User: What surface does this minibinder cover on its target, a bacterial protein of the bacteriocin-protection, YdeI or OmpD-associated family?

Target: MTTGKIQRFSARIQQGDGGGAFVEVPFDVEQVFGGKRVKIKASIDGIAYRGSLIRMESECHLLLILKEIREKLGKQAGDEVAITVEPDLEPREVEVPPDLQALLEKHPDADEFFQQLAYTYRKEYARWITEAKRDATRQQRLLKAIEMLQQRKKLS

Starting binder: SVEEDMARVAREIEEIAREFERRLALQLLRALLHQPADTRREREEILELMMEVLDYFRGEAEAARRAR

Structure prediction before any mutation:
């Protein structure tokens, strides 16, 4: 199989109406990457990013620029960035908090079901754990997560 | 169901957009909900994108709160 079709371009950051920042992708994403809903790996002025290109009703695709990336670059709307982008063909992996991972390893039945869940539902569990600001809340959520996974339930 | 989850995530995007006047968020949501999605797999792909949009604007909203 041919490897990914890395596209390189410069683009000016645009301000989203009411907030947010993005660049327009200056090529036909369906033609070049072969799909309308494309997961991508990108470099934005050398900063790595993994996400998706989002097709607008105009059929133009946008790449949203994360606030943390804009802050690291010291850039804002009106500024230009150098971008590389290619299809991300690997399965998306969830960054599982170490304490959740440790519990999953101790409970093979929960771990098995967790790994069977679609990416979005695995990410929901991981986020629920990391969102807890208090240690006591986090511990309660960890125990509940294992219980729900043992019952073969998604979080929501 | 995927459809119930899509409705829930759409409402969450709308809540953030209303709270912070995020018109881009609503434009992205509309674009995603109007894409043809005849199979369960296609609807799951759209849901994943909707969650990506939600995560993005949650980050924008947090930054706005710090700036206040």
């Amino acid at each position: 199989m041919t490897t990914g079709k890395i596209q390189r371009f410069s683009a000016r950051i645009q301000q989203g109406d009411g907030g947010g920042a993005f660049v327009e992708v200056p090529f036909d994403v369906e033609q070049v990457f072969g799909g309308k809903r494309v997961k991508i790996k990108a470099s934005i002025d050398g900063i790595a990013y993994r996400g998706s290109l989002i097709r607008m009703e105009s059929e133009c695709h946008l790449l949203l620029i994360l606030k943390e990336i804009r802050e690291k670059l010291g850039k804002q709307a009106g500024d230009e960035v150098a971008i590389t982008v290619e299809p991300d063909l690997e399965p998306r992996e969830v960054e599982v908090p170490p304490d959740l991972q440790a519990l999953l390893e101790k409970h093979p039945d929960a771990d098995e079901f967790f790994q069977q869940l679609a990416y979005t539902y695995r990410k929901e569990y991981a986020r629920w754990i990391t969102e807890a600001k208090r240690d006591a809340t986090r511990q309660q959520r960890l125990l509940k997560a294992i219980e729900m996974l043992q019952q073969r339930k998604k979080l929501s | 169901s995927v459809e119930e989850d899509m409705a829930r995530v759409a409402r969450e995007i709308e809540e953030i957009a209303r709270e912070f006047e995020r018109r881009l968020a609503l434009q992205l949501l509309r674009a995603l909900l109007h894409q043809p999605a005849d199979t369960r797999r296609e609807r799951e792909e759209i849901l994943e994108l909707m969650m990506e949009v939600l995560d993005y604007f949650r980050g924008e909203a947090e930054a706005a709160r710090r700036a206040r």

Reply: It covers strands bearing the target's F22, I54 and L64, loops around D17 and R37, and helices carrying R70 and Y119 to R127. All structures and outcomes here are computed, with no experimental confirmation. Edited residues are the binder's, and their contact partners are the target's.

User: What does E21G do? This loop glutamate only grazes D17 and G18.

Reply: Predicted binding is improved, and the variant becomes the parent sequence. Glycine stays just as peripheral, while binder R8 now meets S156. Removing negative charge near D17 may help.

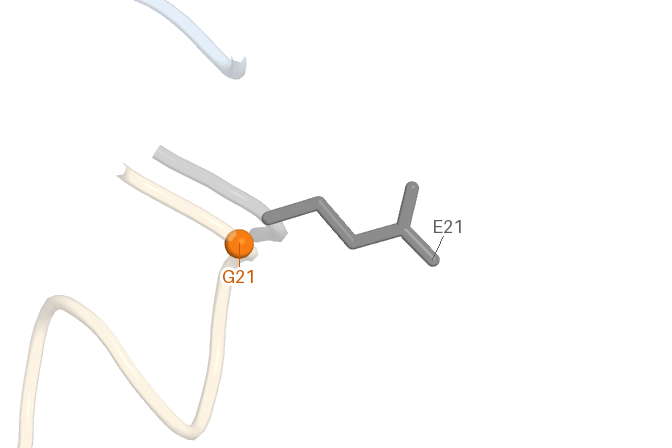
E21G, with no target residue near enough to draw; close-ups show old side chains gray, new ones orange and target residues blue. These views use one predicted model apiece and draw its polar contacts as dashes; the discussion ignores those that don't recur across predictions.

User: What about Y56M with E60D, in helix 3? Y56 lies against G20 and L64 to L66, hydrogen-bonding to R70 and the A21 and I65 backbones. E60 contacts G20 and pairs with R70.

Reply: Predicted affinity falls sharply. Methionine keeps only L64 and L66, and aspartate merely brushes K67. The lost polar network probably matters, though the edits' shares are unclear.

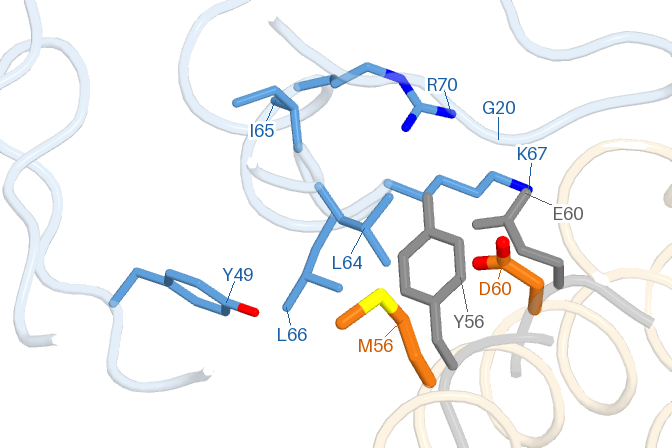
Y56M and E60D with target G20, L64, I65, L66, K67 and R70.

User: And R8G with E52Y? R8, in helix 1, hydrogen-bonds to S156. E52, in helix 3, bonds to Y49 and S52 and pairs with R92.

Reply: Predicted binding is essentially unchanged, so the parent stays. Glycine loses S156. Tyrosine retains the hydrogen bonds and trades R92 for packing on I54, perhaps an even exchange.

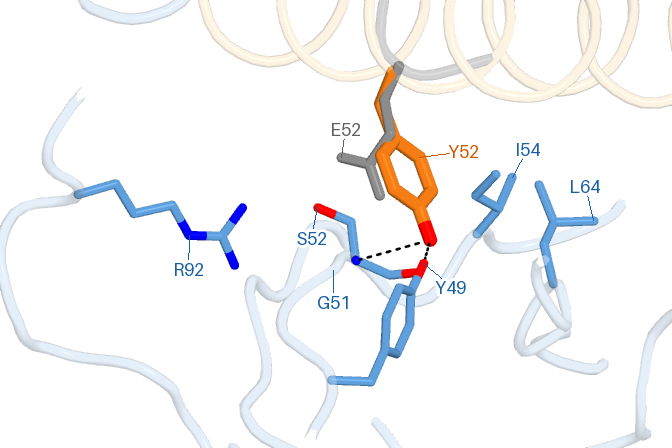
E52Y with target Y49, S52, I54 and R92.

User: How do E42H and L49A fare in helix 3? E42 skims R37, and L49 rests against it.

Reply: The pair is expected to hurt and is dropped. Histidine remains marginal and alanine has no steady contact. Uncovering R37 could be the cost, but neither edit is isolated.

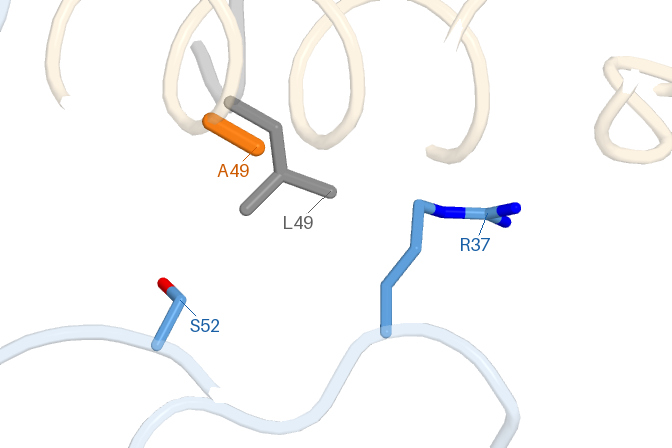
L49A with target R37 and S52.

User: What about L32Y with I46V? L32, in helix 2, touches I54, and I46, in helix 3, touches R37.

Reply: This variant scores below the parent and is set aside. Tyrosine keeps I54 and adds a bond to R55's backbone, while valine hardly reaches R37. Either added bulk or lost packing might be responsible.

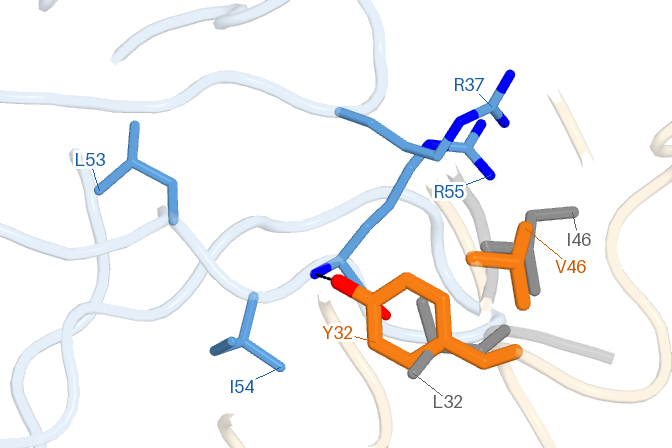
L32Y and I46V with target R37, I54 and R55.

User: And R23N in helix 2? Arginine holds D17 through a salt bridge and a backbone-to-backbone hydrogen bond.

Reply: Predicted affinity holds level, and R23 stays. Asparagine leaves D17 for G18, suggesting those links are dispensable.

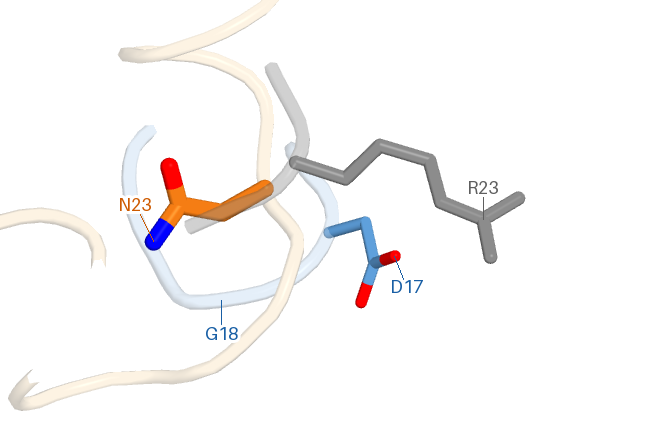
R23N with target D17 and G18.

User: What happens with E42L and Y56M? E42 sits at the fringe of R37, and Y56 bonds to A21, I65 and R70.

Reply: Predicted binding is greatly reduced, and both are discarded. The complex is too uncertain to read contacts from. Both variants carrying Y56M fare badly, which points toward losing the tyrosine without isolating it.

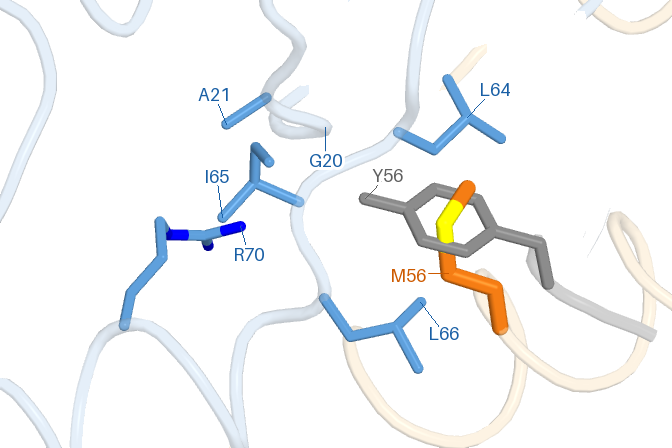
Y56M with target A21, L64, I65, L66 and R70.

User: What about R22F with L24F? Loop residue R22 touches G19 and bonds to G18's backbone. L24, in helix 2, contacts G16, the target's F22 and D17's backbone.

Reply: Together they are predicted to boost binding, and both join the parent sequence. Binder F22 keeps only G19, while F24 extends to L62 and L64. Broader nonpolar coverage is a plausible reason.

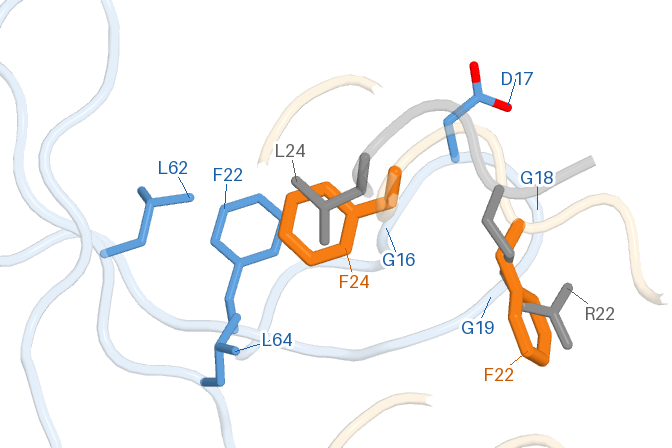
R22F and L24F with target G16 to G19, F22, L62 and L64.

User: And Q27K with F57W? Q27, in helix 2, is just within reach of D17 and M56; F57, in helix 3, grazes G19 and G20.

Reply: The variant scores level with the parent, which stays. Lysine settles on M56 and tryptophan on both glycines, but binder E60 loses its G20 packing, possibly cancelling any gain.

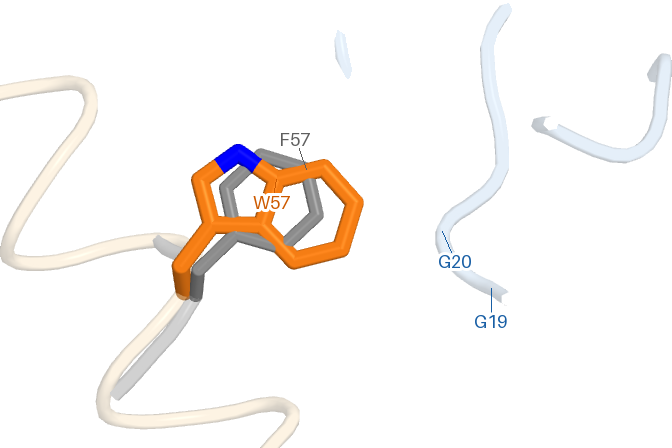
F57W with target G19 and G20.

User: How about S1A with F24Y? The terminal serine brushes K154, and F24 spans G16, D17, F22, L62 and L64.

Reply: Predicted binding is about unchanged, and neither is kept. Alanine makes no lasting contact. Tyrosine loses both leucines, hinting that reaching them is optional.

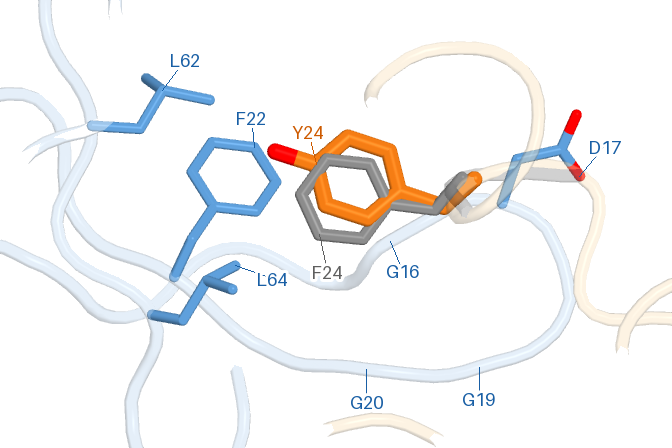
F24Y with target G16, D17, F22, L62 and L64.

User: What does reverting F24L do to that same patch?

Reply: Predicted affinity barely moves, and F24 stays. Leucine touches only G16 and the target's F22, while binder L32 regains I54. This suggests R22F supplies much of the earlier gain, though its contacts don't explain why.

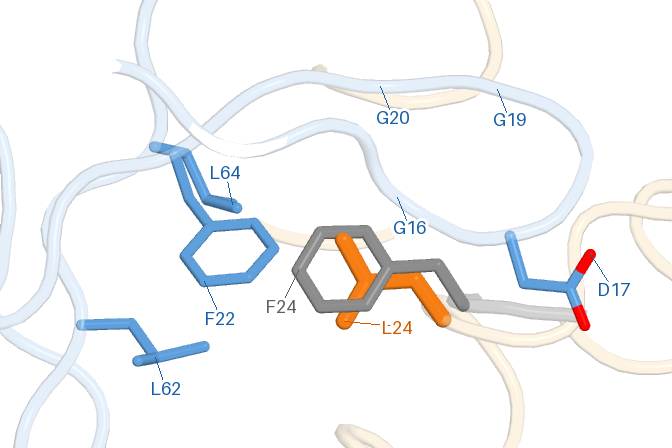
F24L with target G16, F22, L62 and L64.

User: And L49E, replacing the leucine against R37?

Reply: Predicted binding is effectively unchanged, so leucine remains. Glutamate lies against R37, S52 and I54. Considering the alanine variant, reach may matter more here than greasiness.

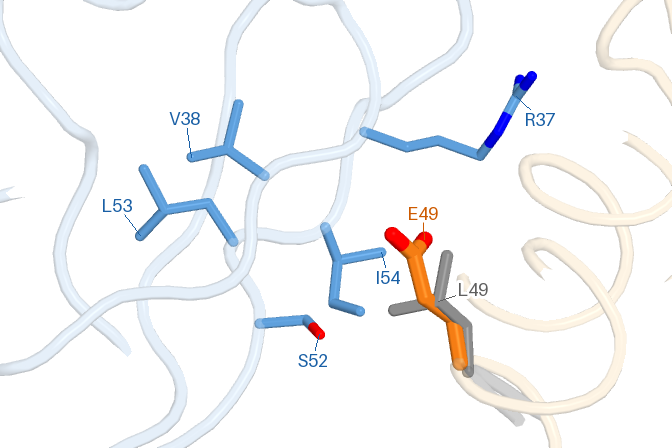
L49E with target R37, S52 and I54.

User: What about F24I with Y56W? F24 covers the patch around the target's F22, and Y56 combines leucine packing with hydrogen bonds.

Reply: They are predicted to diminish binding and are not adopted. Isoleucine retains G16 and the D17 backbone bond; tryptophan retains only L64 and L66. Tyrosine's hydroxyl may be what's missing, though F24I could contribute.

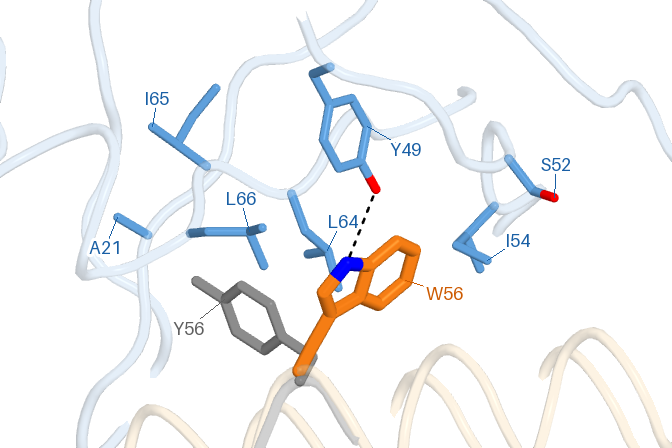
Y56W with target A21, L64, I65 and L66.

User: And Q35D? This loop glutamine hydrogen-bonds to R37 and R55's backbone.

Reply: It scores about the same, leaving the parent in place. Aspartate forms salt bridges with both arginines, apparently an equivalent polar link.

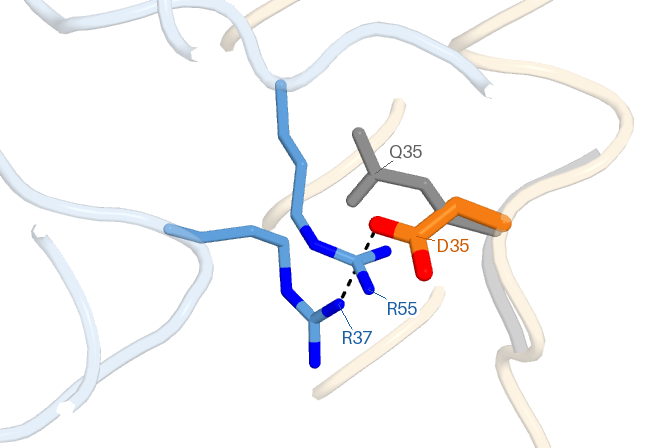
Q35D with target R37 and R55.

User: How do R23K and E42S fare? R23 pairs with D17, and E42 skims R37.

Reply: Predicted affinity is steady, and neither carries forward. Lysine keeps the packing and backbone bond without the salt bridge, and serine stays marginal. Neither charge pairing seems essential.

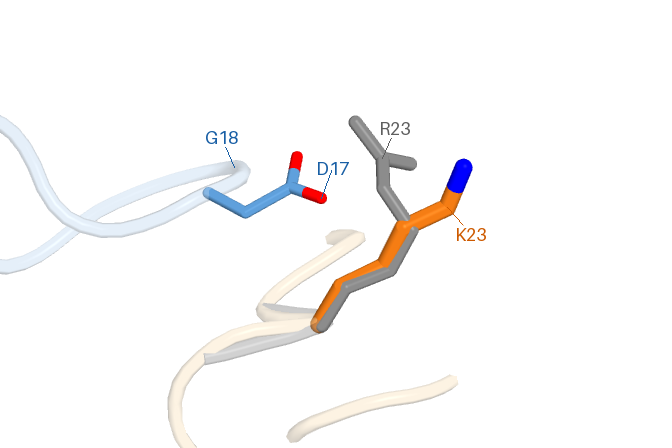
R23K with target D17 and G18.

User: What about G21Q with M51R? G21 grazes D17 and G18, while M51, in helix 3, lies on T120 and E124.

Reply: Predicted affinity rises, and this becomes the parent sequence. Glutamine stays peripheral and uncharged. Arginine adds Y121 packing and hydrogen bonds to T120 and S156. Its long, positive side chain plausibly suits the area beside E124, though the edits aren't separated.

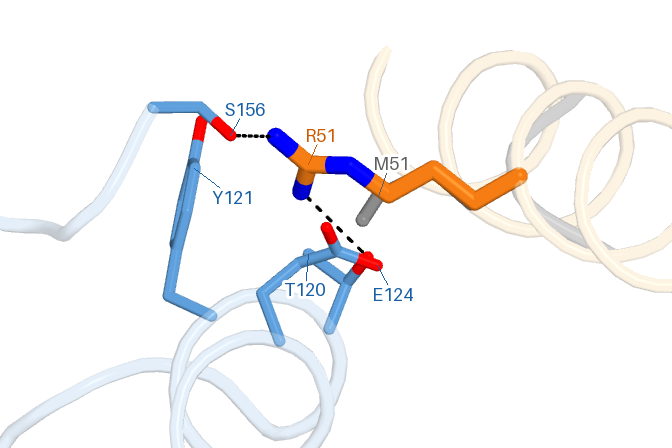
M51R with target T120, Y121, E124 and S156.

User: And Q35W with D55W? Q35 bonds to R37 and R55. D55, in helix 3, pairs with R127 but sits near the like-charged E124.

Reply: Predicted binding is reduced, so both are dropped. W35 rests on R55, E57 and E59, and W55 on R127 and E131, while binder E52 loses R92. Bulky rings probably substitute poorly for polar links among these charges.

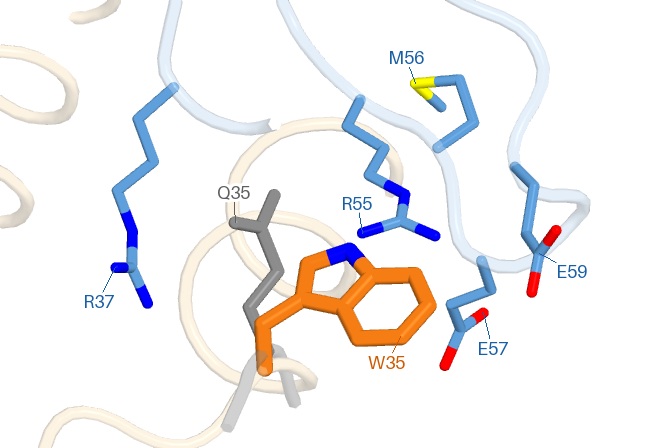
Q35W with target R37, R55, E57 and E59.

User: What does E60D do alone? The glutamate bonds to G20's backbone and pairs with R70.

Reply: It is expected to hurt, and E60 stays. Aspartate only brushes G20, K67 and R70, and binder R51 loses S156. With one carbon fewer, it likely cannot bridge the gap.

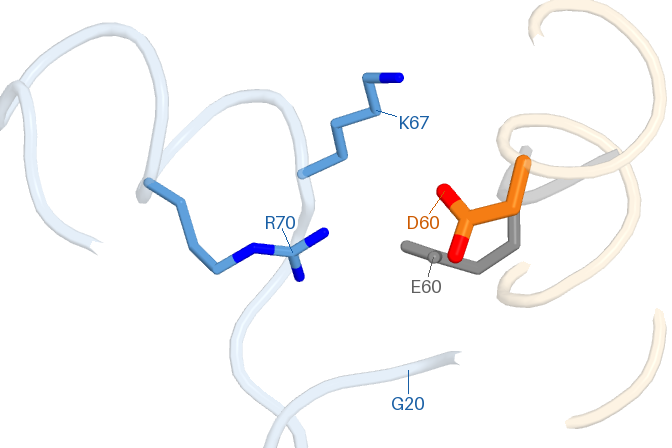
E60D with target G20, K67 and R70.

User: Which design comes out best, and what does this target want?

Reply: The best carries E21Q, R22F, L24F and M51R, and scores far above the start, with a confidently predicted interface.

Final binder: SVEEDMARVAREIEEIAREFQFRFALQLLRALLHQPADTRREREEILELMREVLDYFRGEAEAARRAR

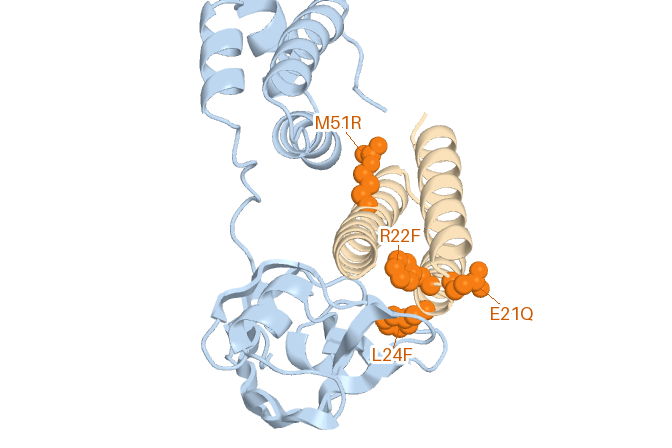
The final complex, with the target pale blue, the binder pale orange and side chains that differ from the start as orange spheres.

The predictions favor tyrosine at binder position 56, packing on the target's L64 to L66 while hydrogen-bonding, and glutamate at 60 to reach G20 and R70. They favor an uncharged residue at 21, phenylalanine at 22, and leucine or an aromatic at 24. With less certainty, because the edits come paired, they favor arginine at 51, polar residues at 35 and 55, and enough length at 46 and 49 to cover the target's R37. Position 23 appears tolerant.

They argue against shortening E60, replacing Y56, combining L32Y with I46V, and putting tryptophans at 35 and 55 together. Extra contacts alone often leave predicted binding unchanged.